# Substitutions in a minibinder against an OmpA-like domain

The target is a bacterial OmpA-like domain-containing protein.

Target sequence: MRWFSKTDLGSTFAKDCHVLLYGVFFDFNKATLKPESDSVLDKVAAMLKTDASIKAEVEGHTDNVGGDDYNLKLSDTRAASVRNWLVQHGIDAARLTSKGYGKSRPVADNGTDAGRARNRRVKLAKLSCKP

Starting binder sequence: MSKEEFLKLLEENGLSKNAEKYYKAFKLYGSGGPPEFLSLKDAKSFIEHAKEKPERMEEIFKVL

This is the structural model for those sequences.
């Protein structure tokens, strides 16, 4: 138990003030969360409950396939789905915001299948880390 | 689910043209999980949404 929390979500979030939520899955072209997402989202909720002072934004991101408007809407509704899941599981709504960034913030090469897969991601960003 | 099972499902839905591209797209976009765990339910959902949004499929095919 303890070694999982030291090498995963909580330690990364504390160090970097943001963390990628690996294991958050959606139905194709939708914002509906697949049940396989519950494992990581339970950990996110537990982390947020451990420190009630944390305020955070759920960020949605896409690859570059499709237009700007399509990807902004998809990422925005996906980020909202994750935020709503956390609120339904005991996190105060006032602690969380959500925002889609569409394809505007790539972290990998959109020219490859692997890079596009890395760009299709959900990120949690700690708001209180800024001075 | 096997490739053969997916190709049969494509044929049953009138999508036999571009079958290899549909299969590759399914492995990359069909669910958020690892491709080896893609189920019959995932395939039916993918094909249903692919038929609803053909322009989205064309965009995906361009990058395969």
């Amino acid at each position: 138990m303890r070694w999982f929390s030291k090498t995963d979500l909580g330690s990364t979030f504390a160090k970097d003030c943001h963390v990628l939520l690996y294991g958050v899955f959606f139905d194709f072209n939708k914002a509906t969360l697949k049940p396989e997402s519950d494992s990581v989202l339970d950990k996110v909720a537990a982390m947020l409950k451990t420190d009630a002072s944390i305020k955070a934004e759920v960020e949605g991101h896409t690859d570059n396939v499709g237009g700007d408007d399509y990807n902004l809407k998809l990422s925005d509704t996906r980020a909202a789905s994750v935020r709503n899941w956390l609120v339904q599981h005991g996190i105060d709504a006032a602690r969380l915001t959500s925002k889609g960034y569409g394809k505007s913030r790539p972290v990998a090469d959109n020219g490859t299948d692997a890079g596009r897969a890395r760009n299709r991601r959900v990120k949690l960003a700690k708001l209180s880390c800024k001075p | 689910m096997s490739k053969e099972e997916f190709l049969k499902l494509l044929e049953e839905n009138g999508l036999s043209k571009n079958a290899e591209k549909y299969y590759k797209a399914f492995k990359l976009y069909g669910s958020g999980g690892p491709p080896e765990f893609l189920s019959l339910k995932d395939a039916k959902s993918f094909i249903e949404h692919a038929k609803e949004k053909p322009e989205r499929m064309e965009e995906i095919f361009k990058v395969l």

All structures and binding effects described here are computed predictions, not laboratory measurements.

1. Relative to the starting binder, our first parent sequence, I to T at position 60 is predicted to weaken the association greatly. The binder's I60, in helix 4, rests against target F28, and with threonine there the binder cannot be placed reliably. A smaller, more polar side chain is probably a poor partner for that aromatic ring.

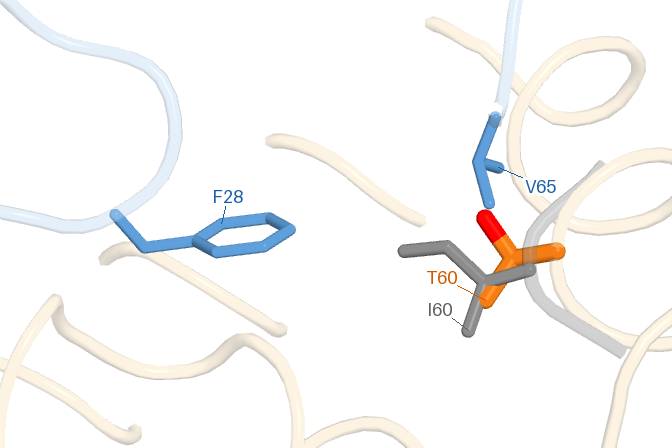
I to T at position 60, with the old side chain gray, the new one orange and target F28 and V65 blue. Each close-up shows one of several predicted models, with close polar atoms joined by dashes; only those that persist from model to model count as bonds in the text.

2. G to W at position 32, together with H to W at position 49, likely makes for a looser binder in the model. The parent's loop residue G32 only grazes target F25, while its H49, in helix 3, lies against target F28 and K30. The mutant has no dependable docked structure. Either bulky tryptophan could be responsible, and neither is kept.

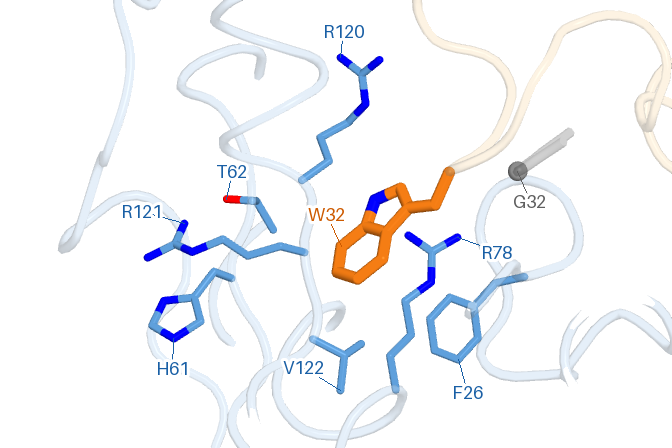
G to W at position 32, with target residues including F26, R78 and R120.

3. The sequence containing G to T at position 32 is predicted to bind about as tightly as the parent. Where glycine brushes target F25, threonine packs against target F26 and hydrogen-bonds with its backbone, and binder P34 picks up contact with F25. These additions bring no clear benefit, so glycine stays.

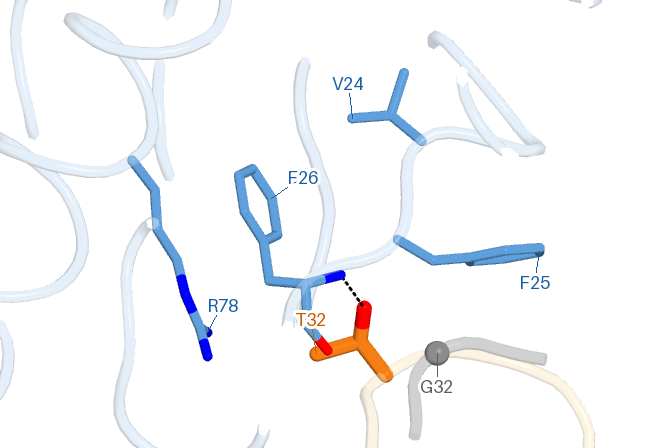
G to T at position 32, with target V24, F25, F26 and R78.

4. Relative to the parent sequence, Y to K at position 29 plus G to R at position 33 sharply weakens the predicted association. Binder Y29, in helix 2, packs against target F28 and R120 and hydrogen-bonds to target D63, whereas binder G33 hardly reaches target F25. No convincing complex emerges for the mutant. Trading the ring for a positive charge near R120 is a plausible cause, though the substitutions are not separated.

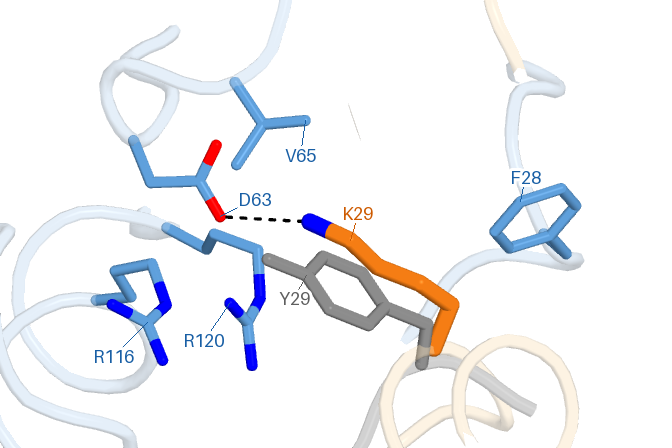
Y to K at position 29, with target residues including F28, D63 and R120.

5. S to Y at position 31 is expected to leave the binder neither tighter nor looser. The serine in helix 2 touches target K34. Tyrosine keeps that contact, reaches target F25 and E36, and hydrogen-bonds to E36. The contacts do not explain why this broader footprint fails to help, and the parent sequence stands.

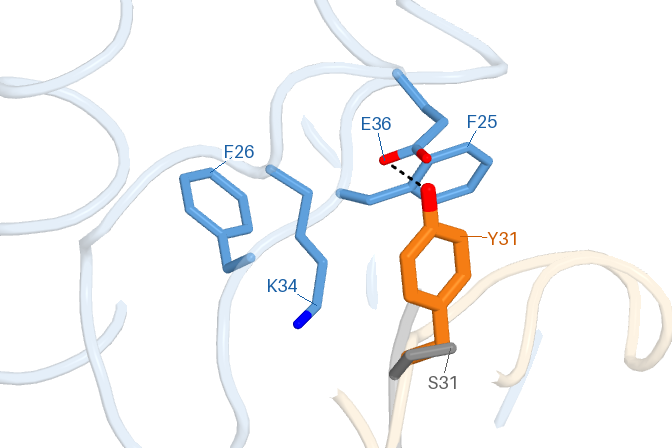
S to Y at position 31, with target F25, F26, K34 and E36.

6. The sequence containing F to H at position 37 is predicted to bind more tightly and becomes the parent. Neither side chain at this loop position makes lasting contact with the target. Elsewhere, the backbone of binder G30 gains a hydrogen bond to target K34, while binder S31 loses touch with that lysine. The benefit may be indirect, through a change in how the loop sits.

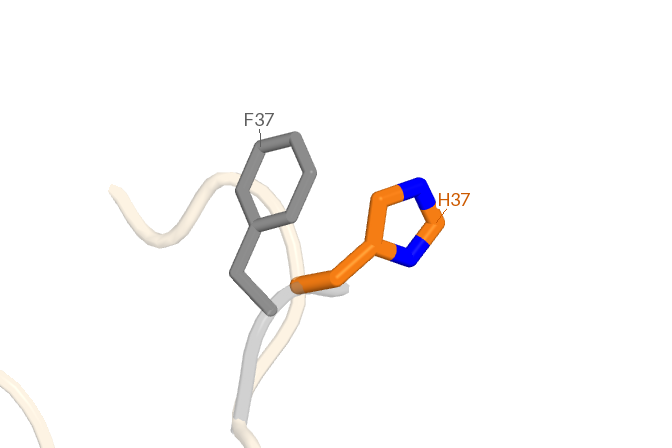
F to H at position 37, with no target residue near enough to be shown.

7. Compared with this parent, E to H at position 52 greatly weakens the modelled association. Binder E52, in helix 3, forms a salt bridge with target K30, but the mostly neutral histidine finds no steady partner. Binder G30 also loses its hydrogen bond, and binder D42 ends up near the like-charged target D27. Poorer charge pairing seems to outweigh new contacts with target N29 and Y70.

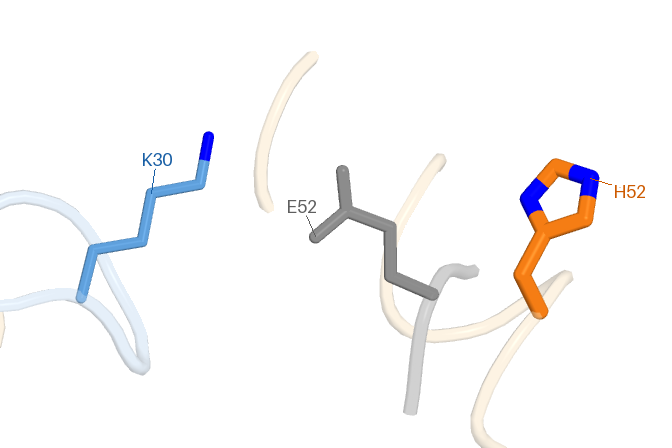
E to H at position 52, with target K30.

8. A to V at position 50, with E to I at position 52, likely gives a looser binder, according to the prediction. Valine, like alanine, only skims target F28. Isoleucine cannot form the salt bridge to target K30, and binder G30 again loses its hydrogen bond, although binder E59 gains contact with target G66. The missing charge is the natural suspect, given the previous mutant.

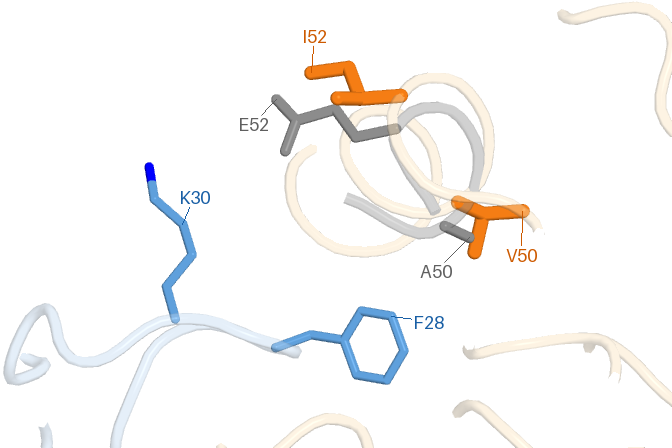
A to V at position 50 and E to I at position 52, with target F28 and K30.

9. The sequence containing D to W at position 42 is computed to bind far more tightly and is carried forward. The aspartate in helix 3 forms a salt bridge with target K34. Tryptophan instead lies against target D27, K34 and P35, and binder H37 now meets target F25 and E36. This patch apparently rewards a broad ring more than a charge pair, and removing an acid near D27 may also help.

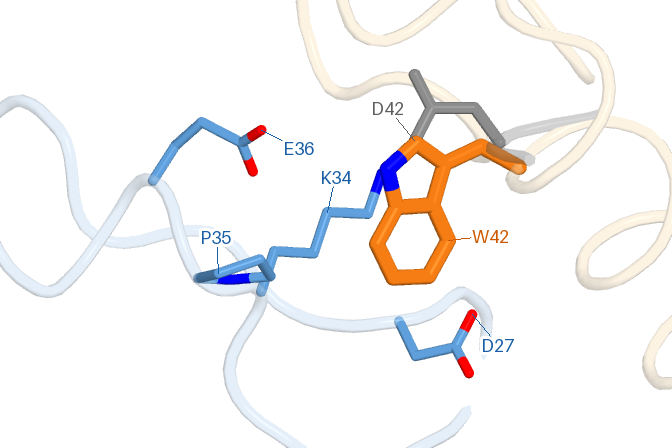
D to W at position 42, with target D27, K34, P35 and E36.

10. Relative to the updated parent, F to M at position 46 plus A to L at position 50 is predicted to weaken the association severely. Both positions face target F28 from helix 3, with F46 packed against it and A50 just in reach. The mutant yields no trustworthy binding arrangement. Loss of ring-to-ring packing, crowding by leucine, or both could be the reason.

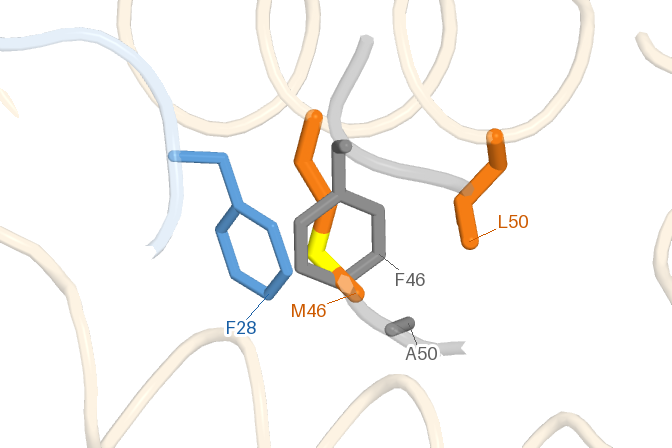
F to M at position 46 and A to L at position 50, with target F28.

11. R to K at position 56 is expected to make a much looser binder. From helix 4, the arginine hydrogen-bonds to target N29 and the backbone of target V65 while leaning on target Y70. Lysine keeps the V65 and Y70 contacts but loses N29. Since the charge is unchanged, the site probably depends on arginine's branched tip, which can bridge separate hydrogen-bond partners.

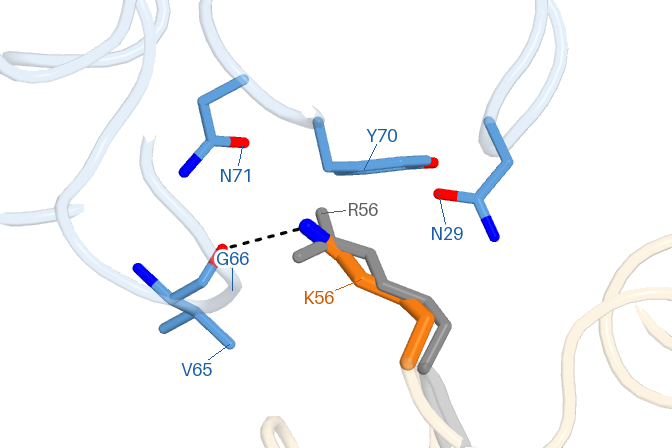
R to K at position 56, with target residues including N29, V65 and Y70.

12. The sequence containing Y to L at position 29 binds far more loosely in the prediction. Leucine has no aromatic face for target F28 and R120 and no hydroxyl for target D63, and the mutant's position on the target is left uncertain. Hydrophobicity alone appears insufficient here.

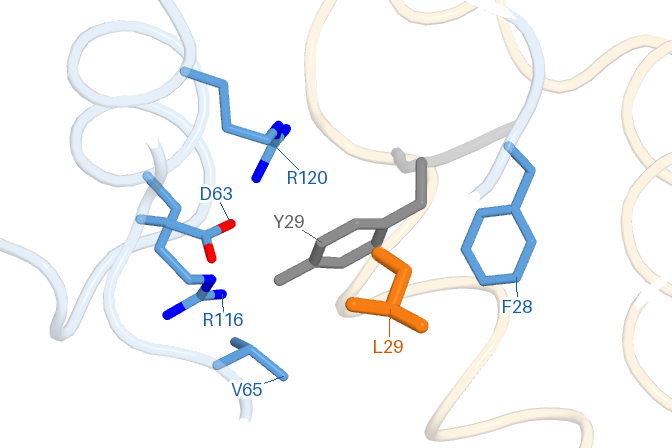
Y to L at position 29, with target residues including F28, D63 and R120.

13. Relative to the parent sequence, P to N at position 34 with E to D at position 59 strengthens the predicted association, and both are kept. Asparagine retains proline's contact with target F25. The shorter acid in helix 4 settles against target G66, where glutamate only grazes V65 and G66. Binder W42 gains packing with target F25 and E36, and target K34 hydrogen-bonds to binder S45 instead of G30. This rearrangement may explain the gain, but neither substitution can be credited alone.

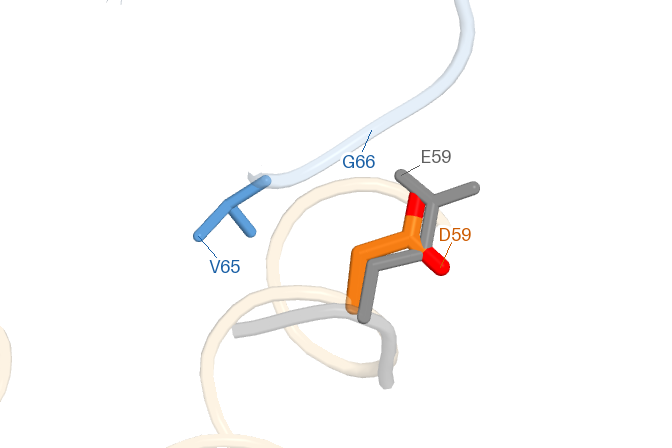
E to D at position 59, with target V65 and G66.

14. H to F at position 37, combined with D to T at position 59, likely loosens binding in the model. The restored phenylalanine touches target F25 and E36 just as histidine does, while threonine contacts target V65 rather than G66. The result agrees with the earlier preference for histidine, although position 59 could also contribute.

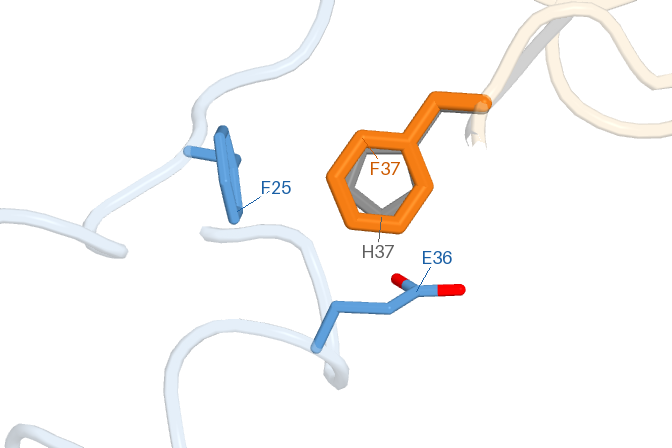
H to F at position 37, with target F25 and E36.

15. The sequence containing F to L at position 46 is predicted to bind much more loosely. Leucine still touches target F28, but binder W42 leaves target F25 and E36 for D27, and binder H49 gains contact with target N29. The phenylalanine ring may both fit F28 better and hold helix 3 where its neighbors work best.

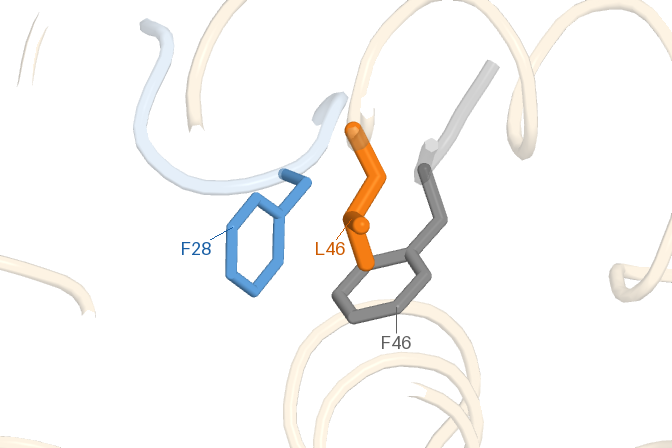
F to L at position 46, with target F28.

16. Against the parent sequence, H to V at position 49 weakens the computed association. Histidine lies along target D27, F28 and K30, whereas valine meets F28, N29 and K30. Binder A50 loses F28, binder E52 loses its salt bridge to K30, and binder R56 loses its hydrogen bond to N29. Histidine's shape seems to support the surrounding contacts with this target loop.

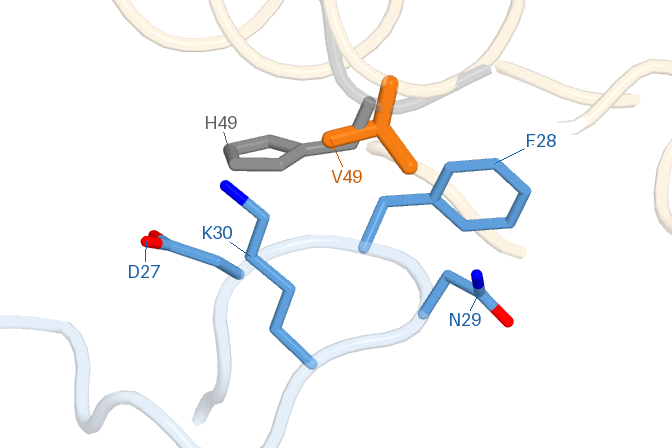
H to V at position 49, with target D27, F28, N29 and K30.

17. Y to L at position 29, paired with E to P at position 52, is expected to make a far looser binder. The mutant docks differently, with leucine against target Y22, A117 and R118 instead of tyrosine's partners F28, D63 and R120. Proline gives up the salt bridge to target K30 and may distort helix 3. The leucine substitution is already very damaging alone, so proline's share is unclear.

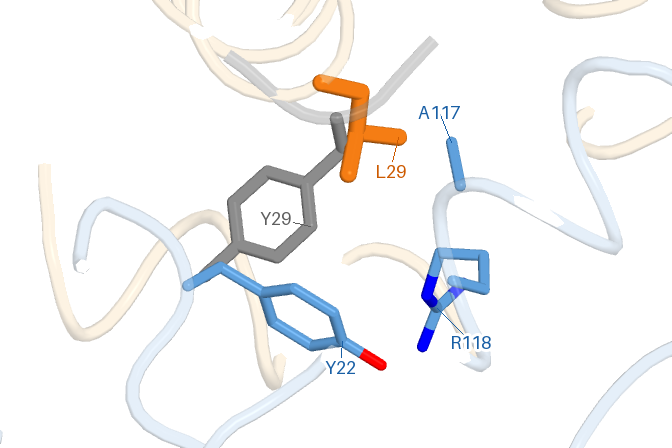
Y to L at position 29, with the old binder overlaid on the new pose beside target Y22, A117 and R118.

18. The sequence containing L to F at position 28 and H to E at position 37 is modelled to bind far more loosely. In helix 2, phenylalanine preserves leucine's packing with target D113 and its backbone hydrogen bond to target R120. Glutamate loses histidine's packing with target F25 and E36 and puts a negative charge beside E36, while binder S45 loses its bond to target K34. Repulsion is a likely factor, though it is not isolated.

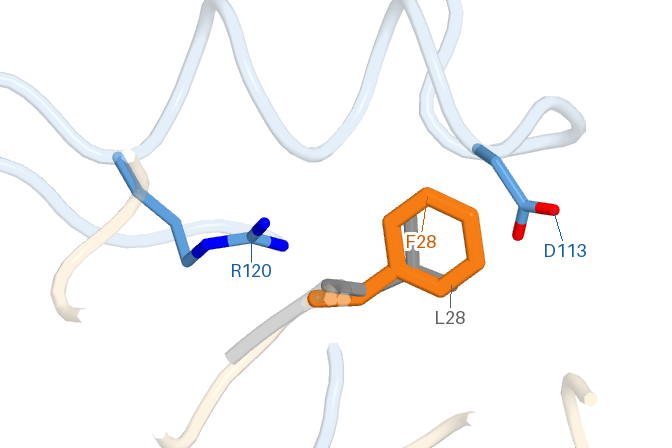
L to F at position 28, with target D113 and R120.

19. Relative to the parent sequence, Y to M at position 29 is predicted to weaken the association greatly. Tyrosine packs against target F28 and R120 and hydrogen-bonds to D63 and R120, whereas the methionine mutant finds no well-defined placement. As with lysine and leucine, the missing ring and hydroxyl offer the simplest explanation.

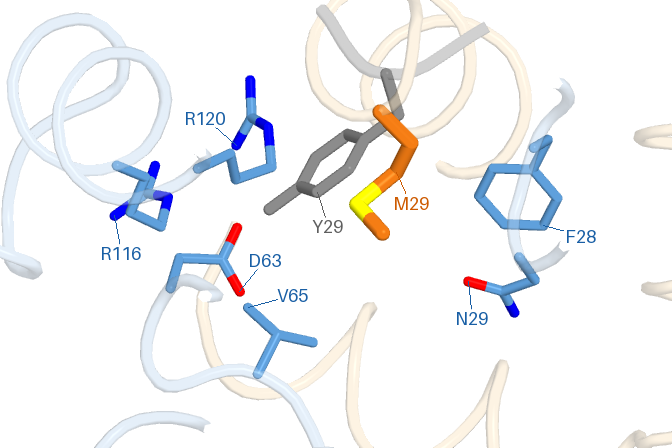
Y to M at position 29, with target residues including F28, D63 and R120.

The best design overall is mutant 13, which has a confidently modelled interface and is predicted to bind far better than the starting binder. It carries P to N at position 34, F to H at position 37, D to W at position 42 and E to D at position 59.

Final binder sequence: MSKEEFLKLLEENGLSKNAEKYYKAFKLYGSGGNPEHLSLKWAKSFIEHAKEKPERMEDIFKVL

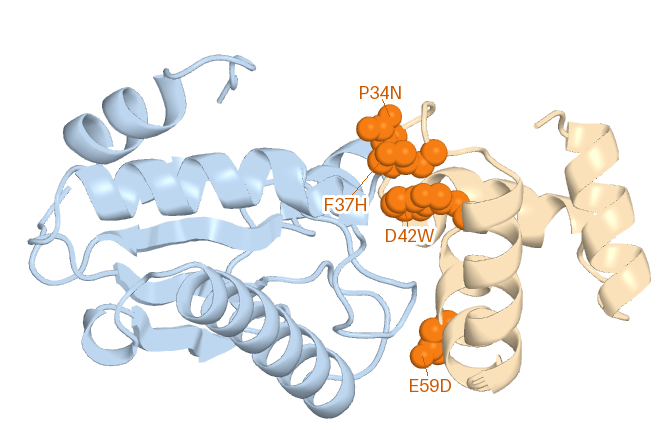
The final complex, with the target pale blue, the binder pale orange and side chains that differ from the start as orange spheres.

The predictions favor a binder that surrounds target F28 with aromatic and hydrophobic side chains, here Y29, F46, H49, A50, M57 and I60. Position 29 calls for tyrosine, which combines ring packing with hydrogen bonds to target D63 and R120. Phenylalanine is preferred over leucine at 46, histidine over valine at 49, and isoleucine over threonine at 60.

Around that center, the predictions favor specific polar partners: binder R56 for target N29, V65 and Y70, and binder E52 for target K30. The target patch of F25, K34 and E36 suits a large aromatic at binder position 42 and histidine at 37. Binder N34 and D59 are supported only as a pair.

The changes to avoid are stripping rings from around target F28, removing the acid facing target K30 and, probably, placing acids beside target D27 or E36. Even a conservative substitution such as R to K at position 56 can be costly to predicted binding, while extra contacts from binder positions 31 and 32 need not improve it.